A binder for this site on a CBS domain-containing protein from Thermoprotei has to cover nonpolar helix and loop surfaces while accommodating the arginine, lysine and aspartate side chains among them. Burying hydrocarbon is generally favorable, whereas burying a charge without a partner is costly. All structures and binding effects described here are computed, and none is measured experimentally.

Target sequence: MSEEITIKEIMSSPPITVSLEESVIRAAKIMAENKIGCVIVVNNDGKPVGIVTRRDLVEKVLAKAKDPLRTRVKDIMSSPLVYVGPNTPILEAAKLMSRKDIRHLPVIDVNGLIGVVSDRDILTVAPEYIELMIVRKGGI

Starting nanobody (VHH) sequence: QVQLQESGGGLVQAGGSLRLSCVASGRTDSIIASVWFRQAPGKERKFVAAIFSGSTFYAESVKGRFTISRDNAKNTVHLQMNSLKPEDTAVYYCHSVTSGYPGGYWGKGTQVTVSS

Modelled complex:
């Protein structure tokens, strides 16, 4: 009877996006205003092409004393996207996050970008995965 | 325009503690993130800690010893520095990232000296 939980059951939807050409400041304001840890970067056709996280903003911009008004999201985004489908089991997503050392995954289906899932989303429903996801080294 | 004033630096023996403050005045509603940097003599300026969107971030060399915090009511950012080492000796700079000004704002710095 117990079935594996899938990404669509825990993801945040709809996803919050920014254009490639937007400044890092715009992404930072969106994250702060919506209390979220990442934004998905879309091109002019609305296709998801990258992701920017709070960690990216700090490590790639703030810690280097770069000017966020003159830095565009395309300059710091993680690309190409690493993503999952809505029917992906959460354990499979957790393993992917651990292997790639990432904490957020866009959720993409045949119709395009439909959501975002985080390590916190997974740990909320499956706290037993904490060792897999927090210890990113050592072959887990 | 935003003006930043650091305070709380000084001379301290290894193992001791200091608490730095950075008070912001002016158009402080535009501040998105606050960052501490430090610069030792003859060295390049290095990241110490940041507070952004309710989250804190630390350079590896200070994790577990330093804590950044923000008092929104007083427009003040603090850096609590515990278990200080001679290697922490530097001028500490407060930096505010704003939505409206390229390059953001910098304080003039406060000297921290840790003797052995």

Numbering is sequential along each chain. Initially, the binder's CDR2 lies against target helices around Met31 and Arg54, CDR1 meets target Ile25, and CDR3 reaches the target loop around Asp67. Each mutant is compared with its parent, the best design up to that point.

## Mutant 1

S53T+T98N+S99Y+P102H is a better predicted binder than the starting design. In CDR2, Thr53 keeps the serine's packing on target Ala32 and adds a hydrogen bond to target Arg54. In CDR3, Tyr99 rests on target Lys29, which serine only grazed, while Asn98 stays peripheral and His102 makes less contact with target Leu69 than proline did. The new hydrogen bond and ring packing may both contribute. This mutant becomes the parent.

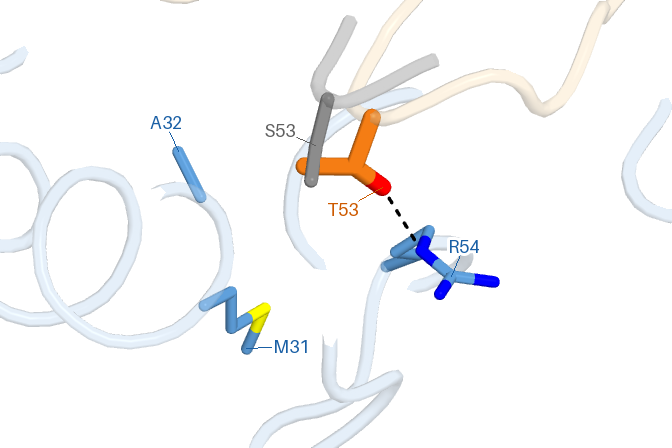
S53T beside target Met31, Ala32 and Arg54, with the old side chain gray, the new one orange and target residues blue. In every panel, a dashed line is a polar contact in that particular model; some don't hold up in repeat predictions, and the text doesn't count them.

## Mutant 2

F52L+T53R is predicted to bind far more weakly. The parent's Phe52 lies against target Ala28, Met31, Arg54, Leu57 and Val58. Leucine may fill this space less well, and Arg53 would replace a hydrogen-bond partner of target Arg54 with a like charge. No reliable pose emerges to test either idea.

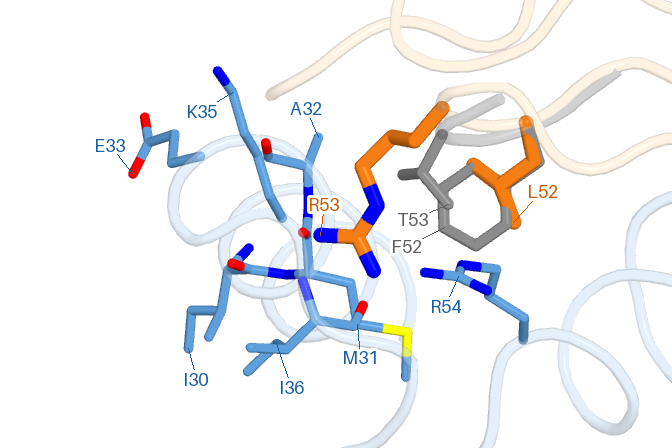
F52L+T53R laid onto the parent's pose, near target Met31, Ala32, Ile36 and Arg54.

## Mutant 3

I32L+T53A+Y99R+H102S is a much poorer predicted binder, with no dependable placement. Leu32 reshapes a CDR1 side chain that met target Ile25, Ala28 and Lys29, Ala53 lacks the threonine hydroxyl, and Ser102 alters a marginal contact. Arg99 might be repelled by target Lys29, but the causes cannot be separated.

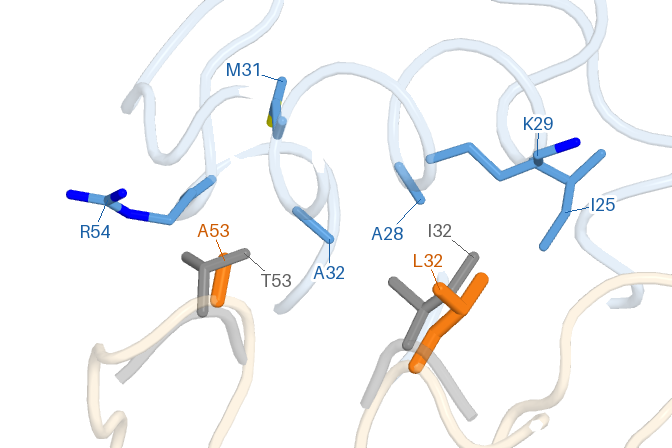
I32L+T53A with target Ile25, Ala28, Lys29, Ala32 and Arg54.

## Mutant 4

F52L+Y101G is predicted to bind much worse, and its position is uncertain. Binder Tyr101 only brushed target Leu69, so losing the well-packed Phe52 ring is the likelier cause, although glycine could also loosen CDR3.

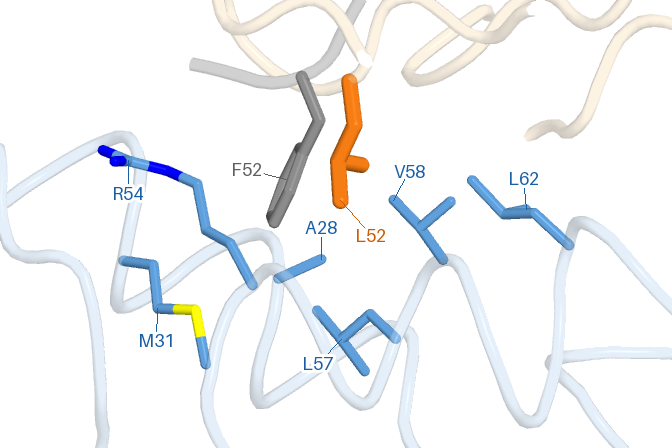
F52L among target Ala28, Met31, Arg54, Leu57, Val58 and Leu62.

## Mutant 5

With S55N+F57Q+Y99I+G103Y, predicted binding is far weaker and no convincing complex forms. In the parent, Ser55 hydrogen-bonds to target Arg54 and Phe57 covers target Arg54 and Val58. Amides may suit these CDR2 positions poorly, but the mutant also removes the ring on target Lys29 and adds bulk near target Asp67.

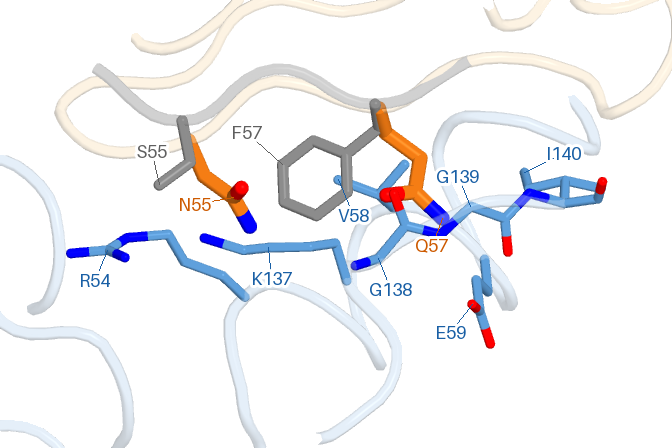
F57Q+S55N laid onto the parent's pose, near target Arg54, Val58 and Glu59.

## Mutant 6

T53A+Y101V is predicted to bind more tightly. Threonine packed on target Ala32 and hydrogen-bonded to target Arg54; Ala53 instead packs on target Met31 and Arg54, bonding to the latter through the backbone. Val101, like tyrosine, hardly reaches target Leu69. Elsewhere, binder Phe52 gains target Leu62, Ser55 packs on target Arg54, and His102 hydrogen-bonds to target Asp67.

A smaller residue 53 may let CDR2 sit closer, though Ala53 did not rescue mutant 3 and neither mutation is tested alone. This mutant is the new parent.

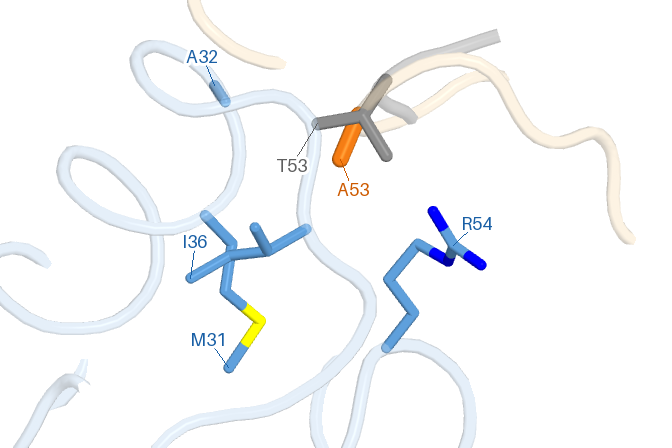
T53A beside target Met31, Ala32, Ile36 and Arg54.

## Mutant 7

V97P+Y99L+V101Y+G103Y is a poorer predicted binder. Pro97 retains the contact with target Leu62, Leu99 adds target Pro68 to Ile25 and Lys29, and Tyr101 remains peripheral. Tyr103 packs on target Asp67 but loses glycine's backbone hydrogen bond to it. Binder Ile32, Phe52 and Ala53 also lose packing, suggesting that the altered CDR3 disturbs the other loops' fit.

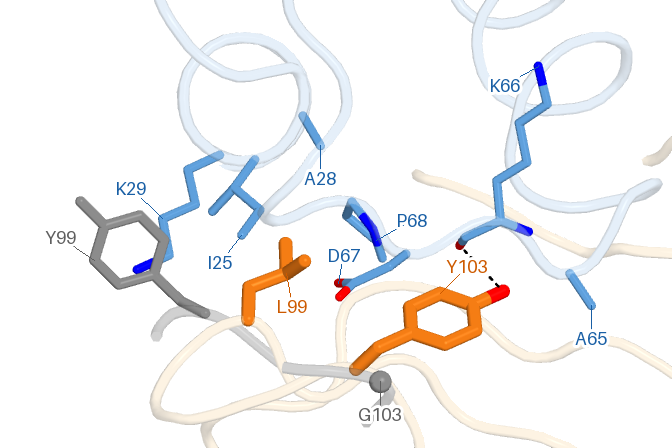
Y99L+G103Y with target Ile25, Lys29, Asp67 and Pro68.

## Mutant 8

I32F+V35I+F57L+H102E is predicted to bind far worse. The pose changes: Phe32 keeps target Ile25 but trades Ala28 and Lys29 for Leu62 and Pro68, and Ile35 closes on target Leu62. Leu57 keeps target Val58 but loses Arg54. Glu102 hydrogen-bonds to the backbone of target Asp67, yet brings a like charge near its carboxylate, a plausible penalty.

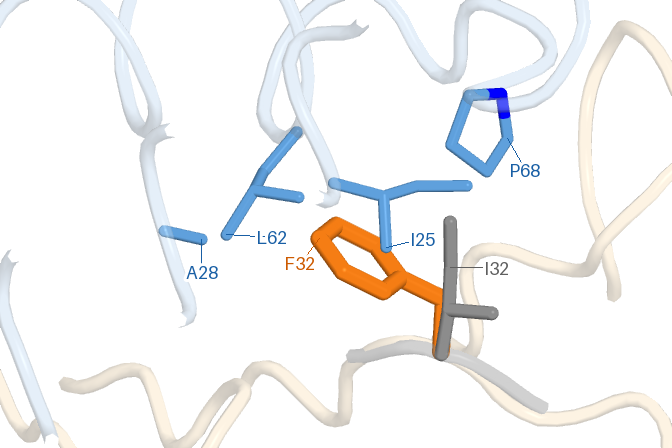
I32F with target Ile25, Ala28, Leu62 and Pro68, the parent laid onto the new pose.

## Mutant 9

I32E+A53L+F57I+H102I is a far poorer predicted binder and cannot be placed reliably. Glu32 puts charge into a largely nonpolar contact, Leu53 may crowd target Met31, and Ile57 removes the ring on target Arg54. Ile102 cannot reproduce histidine's side-chain hydrogen bonding to target Asp67. Any of these could matter.

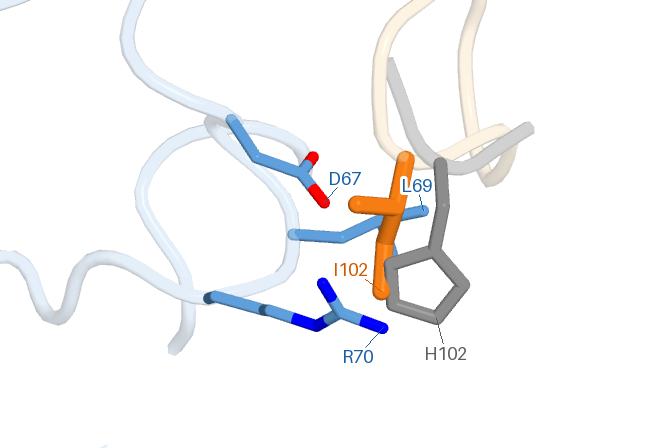
H102I laid onto the parent's pose, beside target Asp67, Leu69 and Arg70.

## Mutant 10

For A33R+Y99M, predicted binding is much weaker, with no settled pose. Binder Ala33 in CDR1 lies at the edge of target Leu62, where a long, charged arginine may not fit. Met99 also gives up the ring that covered target Ile25 and Lys29.

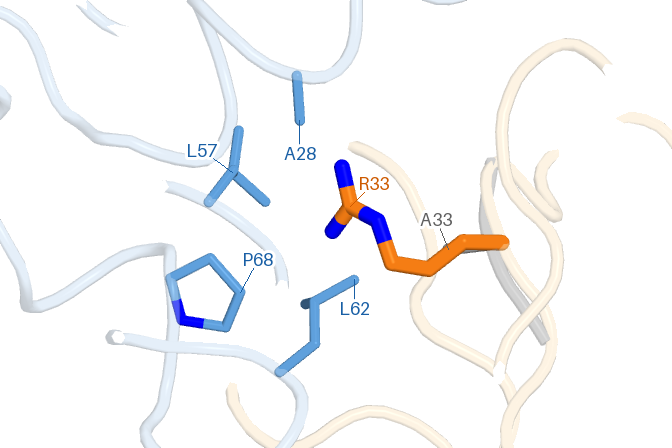
A33R laid onto the parent's pose, near target Ala28, Leu57, Leu62 and Pro68.

## Mutant 11

N98P+Y99I+V101S+H102D is predicted to bind much worse, again without a trustworthy pose. Binder Asn98 and Val101 made little contact, but proline constrains the loop and Ile99 replaces a packed ring. Asp102, like the earlier glutamate, may be repelled by target Asp67.

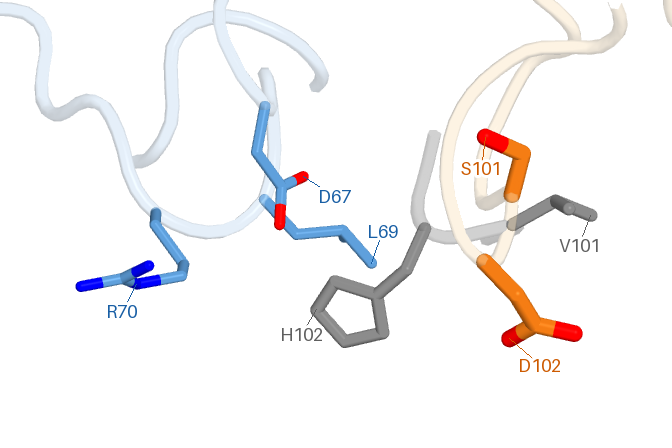
H102D+V101S with target Asp67, Leu69 and Arg70.

## Mutant 12

F52L+H102F is a much poorer predicted binder. Leu52 keeps target Arg54 and Leu57 but loses Ala28, Met31, Val58 and Leu62. Phe102 preserves histidine's packing on target Asp67, Leu69 and Arg70 without its hydrogen bond. New packing by binder Val35, Phe47 and Ala53 apparently cannot compensate.

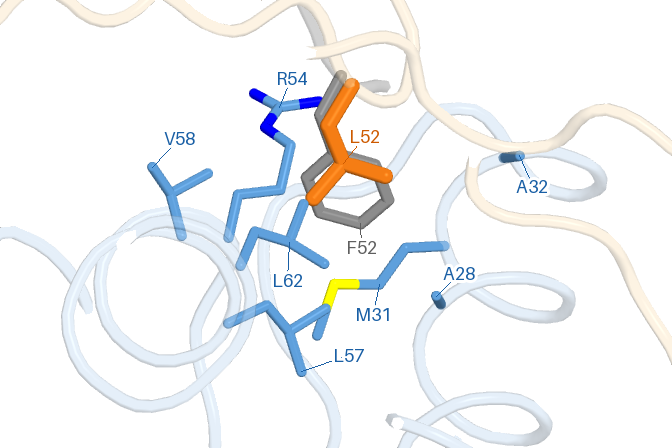
F52L among target Ala28, Met31, Arg54, Leu57, Val58 and Leu62.

## Mutant 13

I32L+Y99L+G100D+V101P is predicted to bind far more weakly. Leu32 and Leu99 both lose target Lys29, and Leu99 only skims target Ile25. Asp100 and Pro101 make little contact but may reshape CDR3. The loss extends to CDR2, where Phe52 leaves target Val58 and Ala53 loses target Met31 and its backbone bond to Arg54.

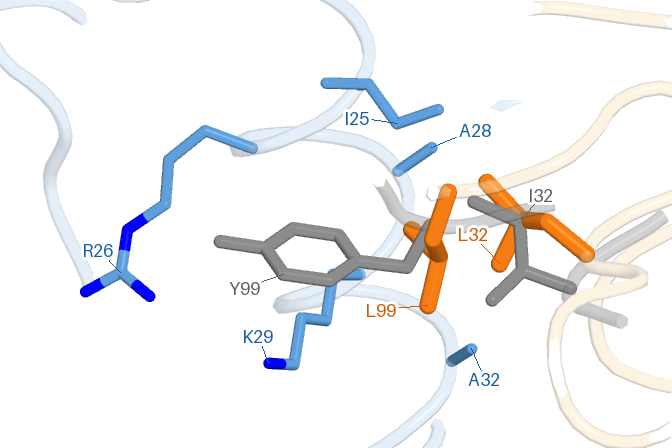
I32L+Y99L with target Ile25, Ala28 and Lys29.

## Mutant 14

I32F+F52M+S55Q+F57D is predicted to bind worse. Asp57 forms a salt bridge with target Arg54 and still meets Val58, while Gln55 packs on target Arg54 and bonds to it through the backbone. However, Met52 loses target Ala28, Met31 and Val58, Phe32 loses target Lys29, and binder Ala53 loses its contacts. The salt bridge and added packing by binder Ala33 and Val97 seem insufficient to offset this.

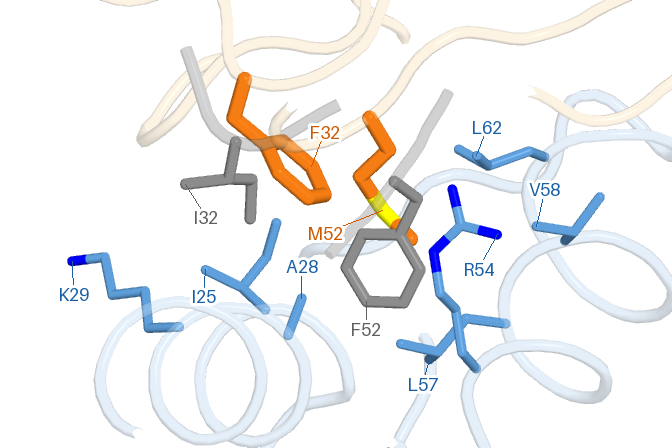
F52M+I32F with target Ile25, Ala28, Lys29, Arg54, Leu57 and Leu62.

## Mutant 15

F52L+V97Q is a far poorer predicted binder. Gln97 keeps valine's contact with target Leu62, adds Pro68 and hydrogen-bonds to the backbone of target Lys66. Leu52, however, loses target Ala28, Met31 and Leu62, while binder Ala53 shifts from target Met31 to Ala32 and loses its backbone bond. Gains nearby again appear unable to replace the ring.

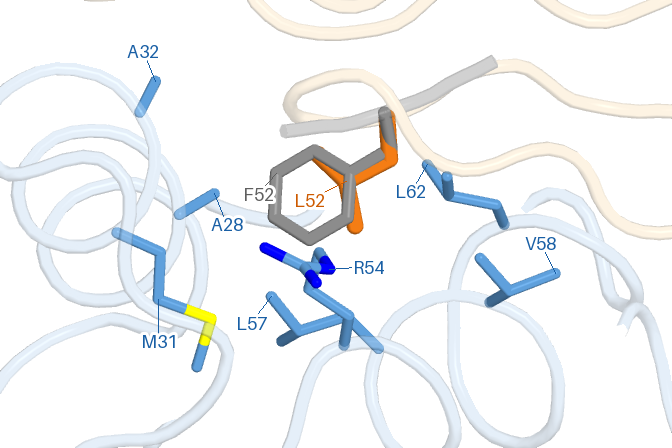
F52L among target Ala28, Met31, Ala32, Arg54, Leu57 and Leu62.

## Mutant 16

With F52L+A53R+V97L+N98T, the nanobody is predicted to bind much more weakly. It moves to another surface, where Leu52 meets target Ile134, Leu97 meets target Ile130, Glu131 and Ile134, and Thr98 has no stable partner. Arg53 pairs with target Asp119 but lies near the like charge of target Arg103. The move suggests that the original CDR2 fit is lost.

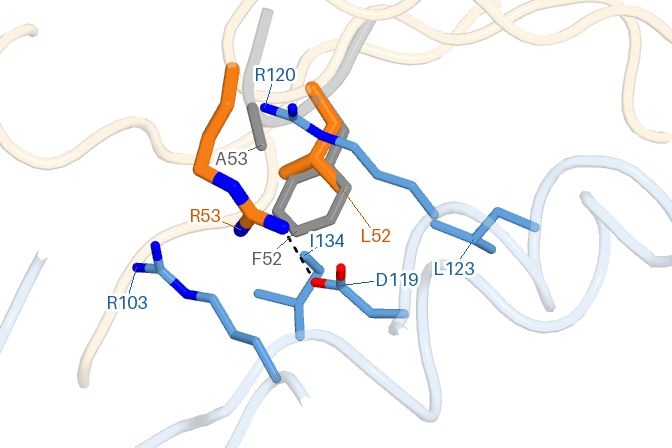
F52L+A53R with target Arg103, Asp119 and Ile134, the parent laid onto the new pose.

## Mutant 17

A53R+G103R is predicted to bind far worse, and no clear pose is found. Both mutations replace small binder residues that made backbone hydrogen bonds, to target Arg54 and Asp67 respectively. Crowding could explain the result, along with repulsion between binder Arg53 and target Arg54.

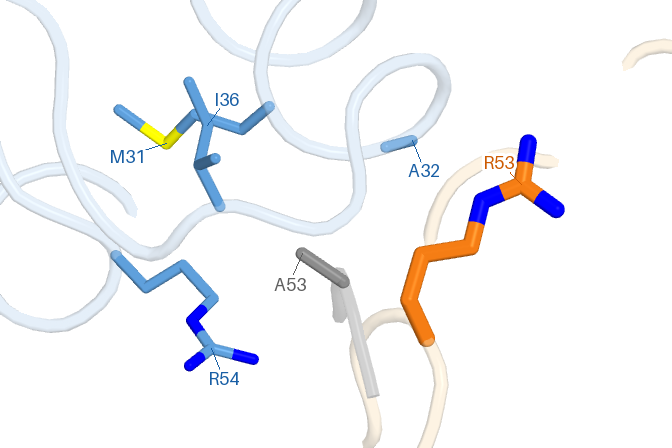
A53R beside target Met31, Ala32, Ile36 and Arg54.

## Mutant 18

F57K+Y99L+V101I+G103V is a much poorer predicted binder whose placement is unresolved. Lys57 would put positive charge beside target Arg54, Leu99 removes the ring on target Lys29, and Val103 may hinder the backbone approach to target Asp67. Ile101 changes only a marginal contact.

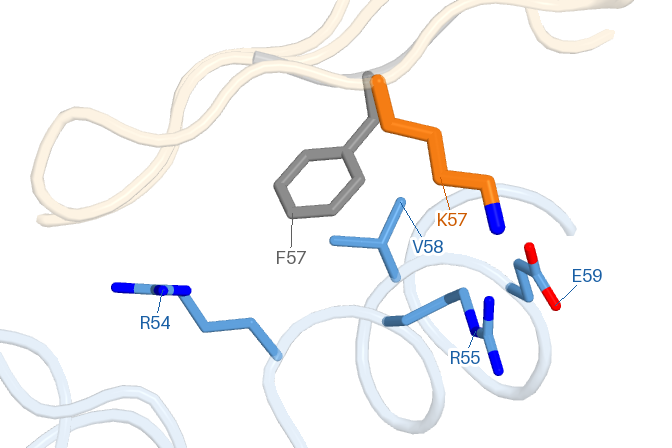
F57K laid onto the parent's pose, near target Arg54, Arg55, Val58 and Glu59.

## What the predictions favor

The best design is mutant 6, which carries S53A+T98N+S99Y+Y101V+P102H relative to the start. It is predicted to bind far better than the starting nanobody, with a confidently modelled interface.

Final sequence: QVQLQESGGGLVQAGGSLRLSCVASGRTDSIIASVWFRQAPGKERKFVAAIFAGSTFYAESVKGRFTISRDNAKNTVHLQMNSLKPEDTAVYYCHSVNYGVHGGYWGKGTQVTVSS

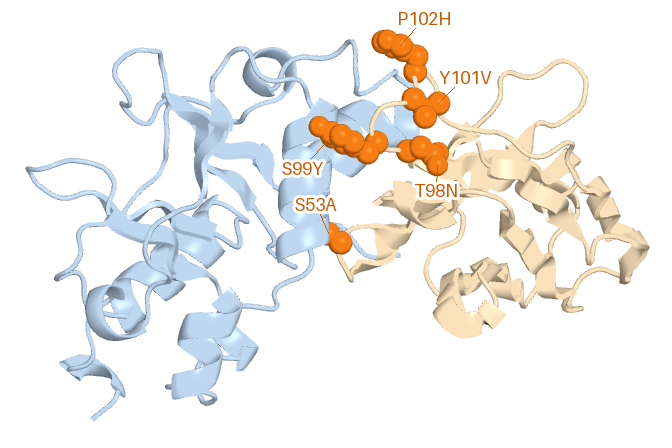
The final complex, with the target pale blue, the binder pale orange and side chains that differ from the start as orange spheres.

Because mutations are always combined, individual preferences remain inferences. The predictions most consistently favor an aromatic ring at binder position 52, filling the patch from target Ala28 and Met31 to Leu57, Val58 and Leu62. Beside it, they favor small Ala53, hydrogen-bonding Ser55 and Phe57, all engaging target Arg54. Binder Ile32 and Tyr99 supply nonpolar cover for target Ile25 and Lys29, and Val97 does so for target Leu62. At target Asp67, the preferred partners are a hydrogen-bonding His102 and the backbone of Gly103. Framework Phe37, Phe47 and Trp106, never varied, cover target Ala63 and Ala65.

On the binder, the predictions argue against leucine or methionine at 52, bulk at 53 or 103, positive charge facing target Arg54 or Lys29, and acids at 102. They favor preserving the close fit of CDR2 over adding contacts at its expense.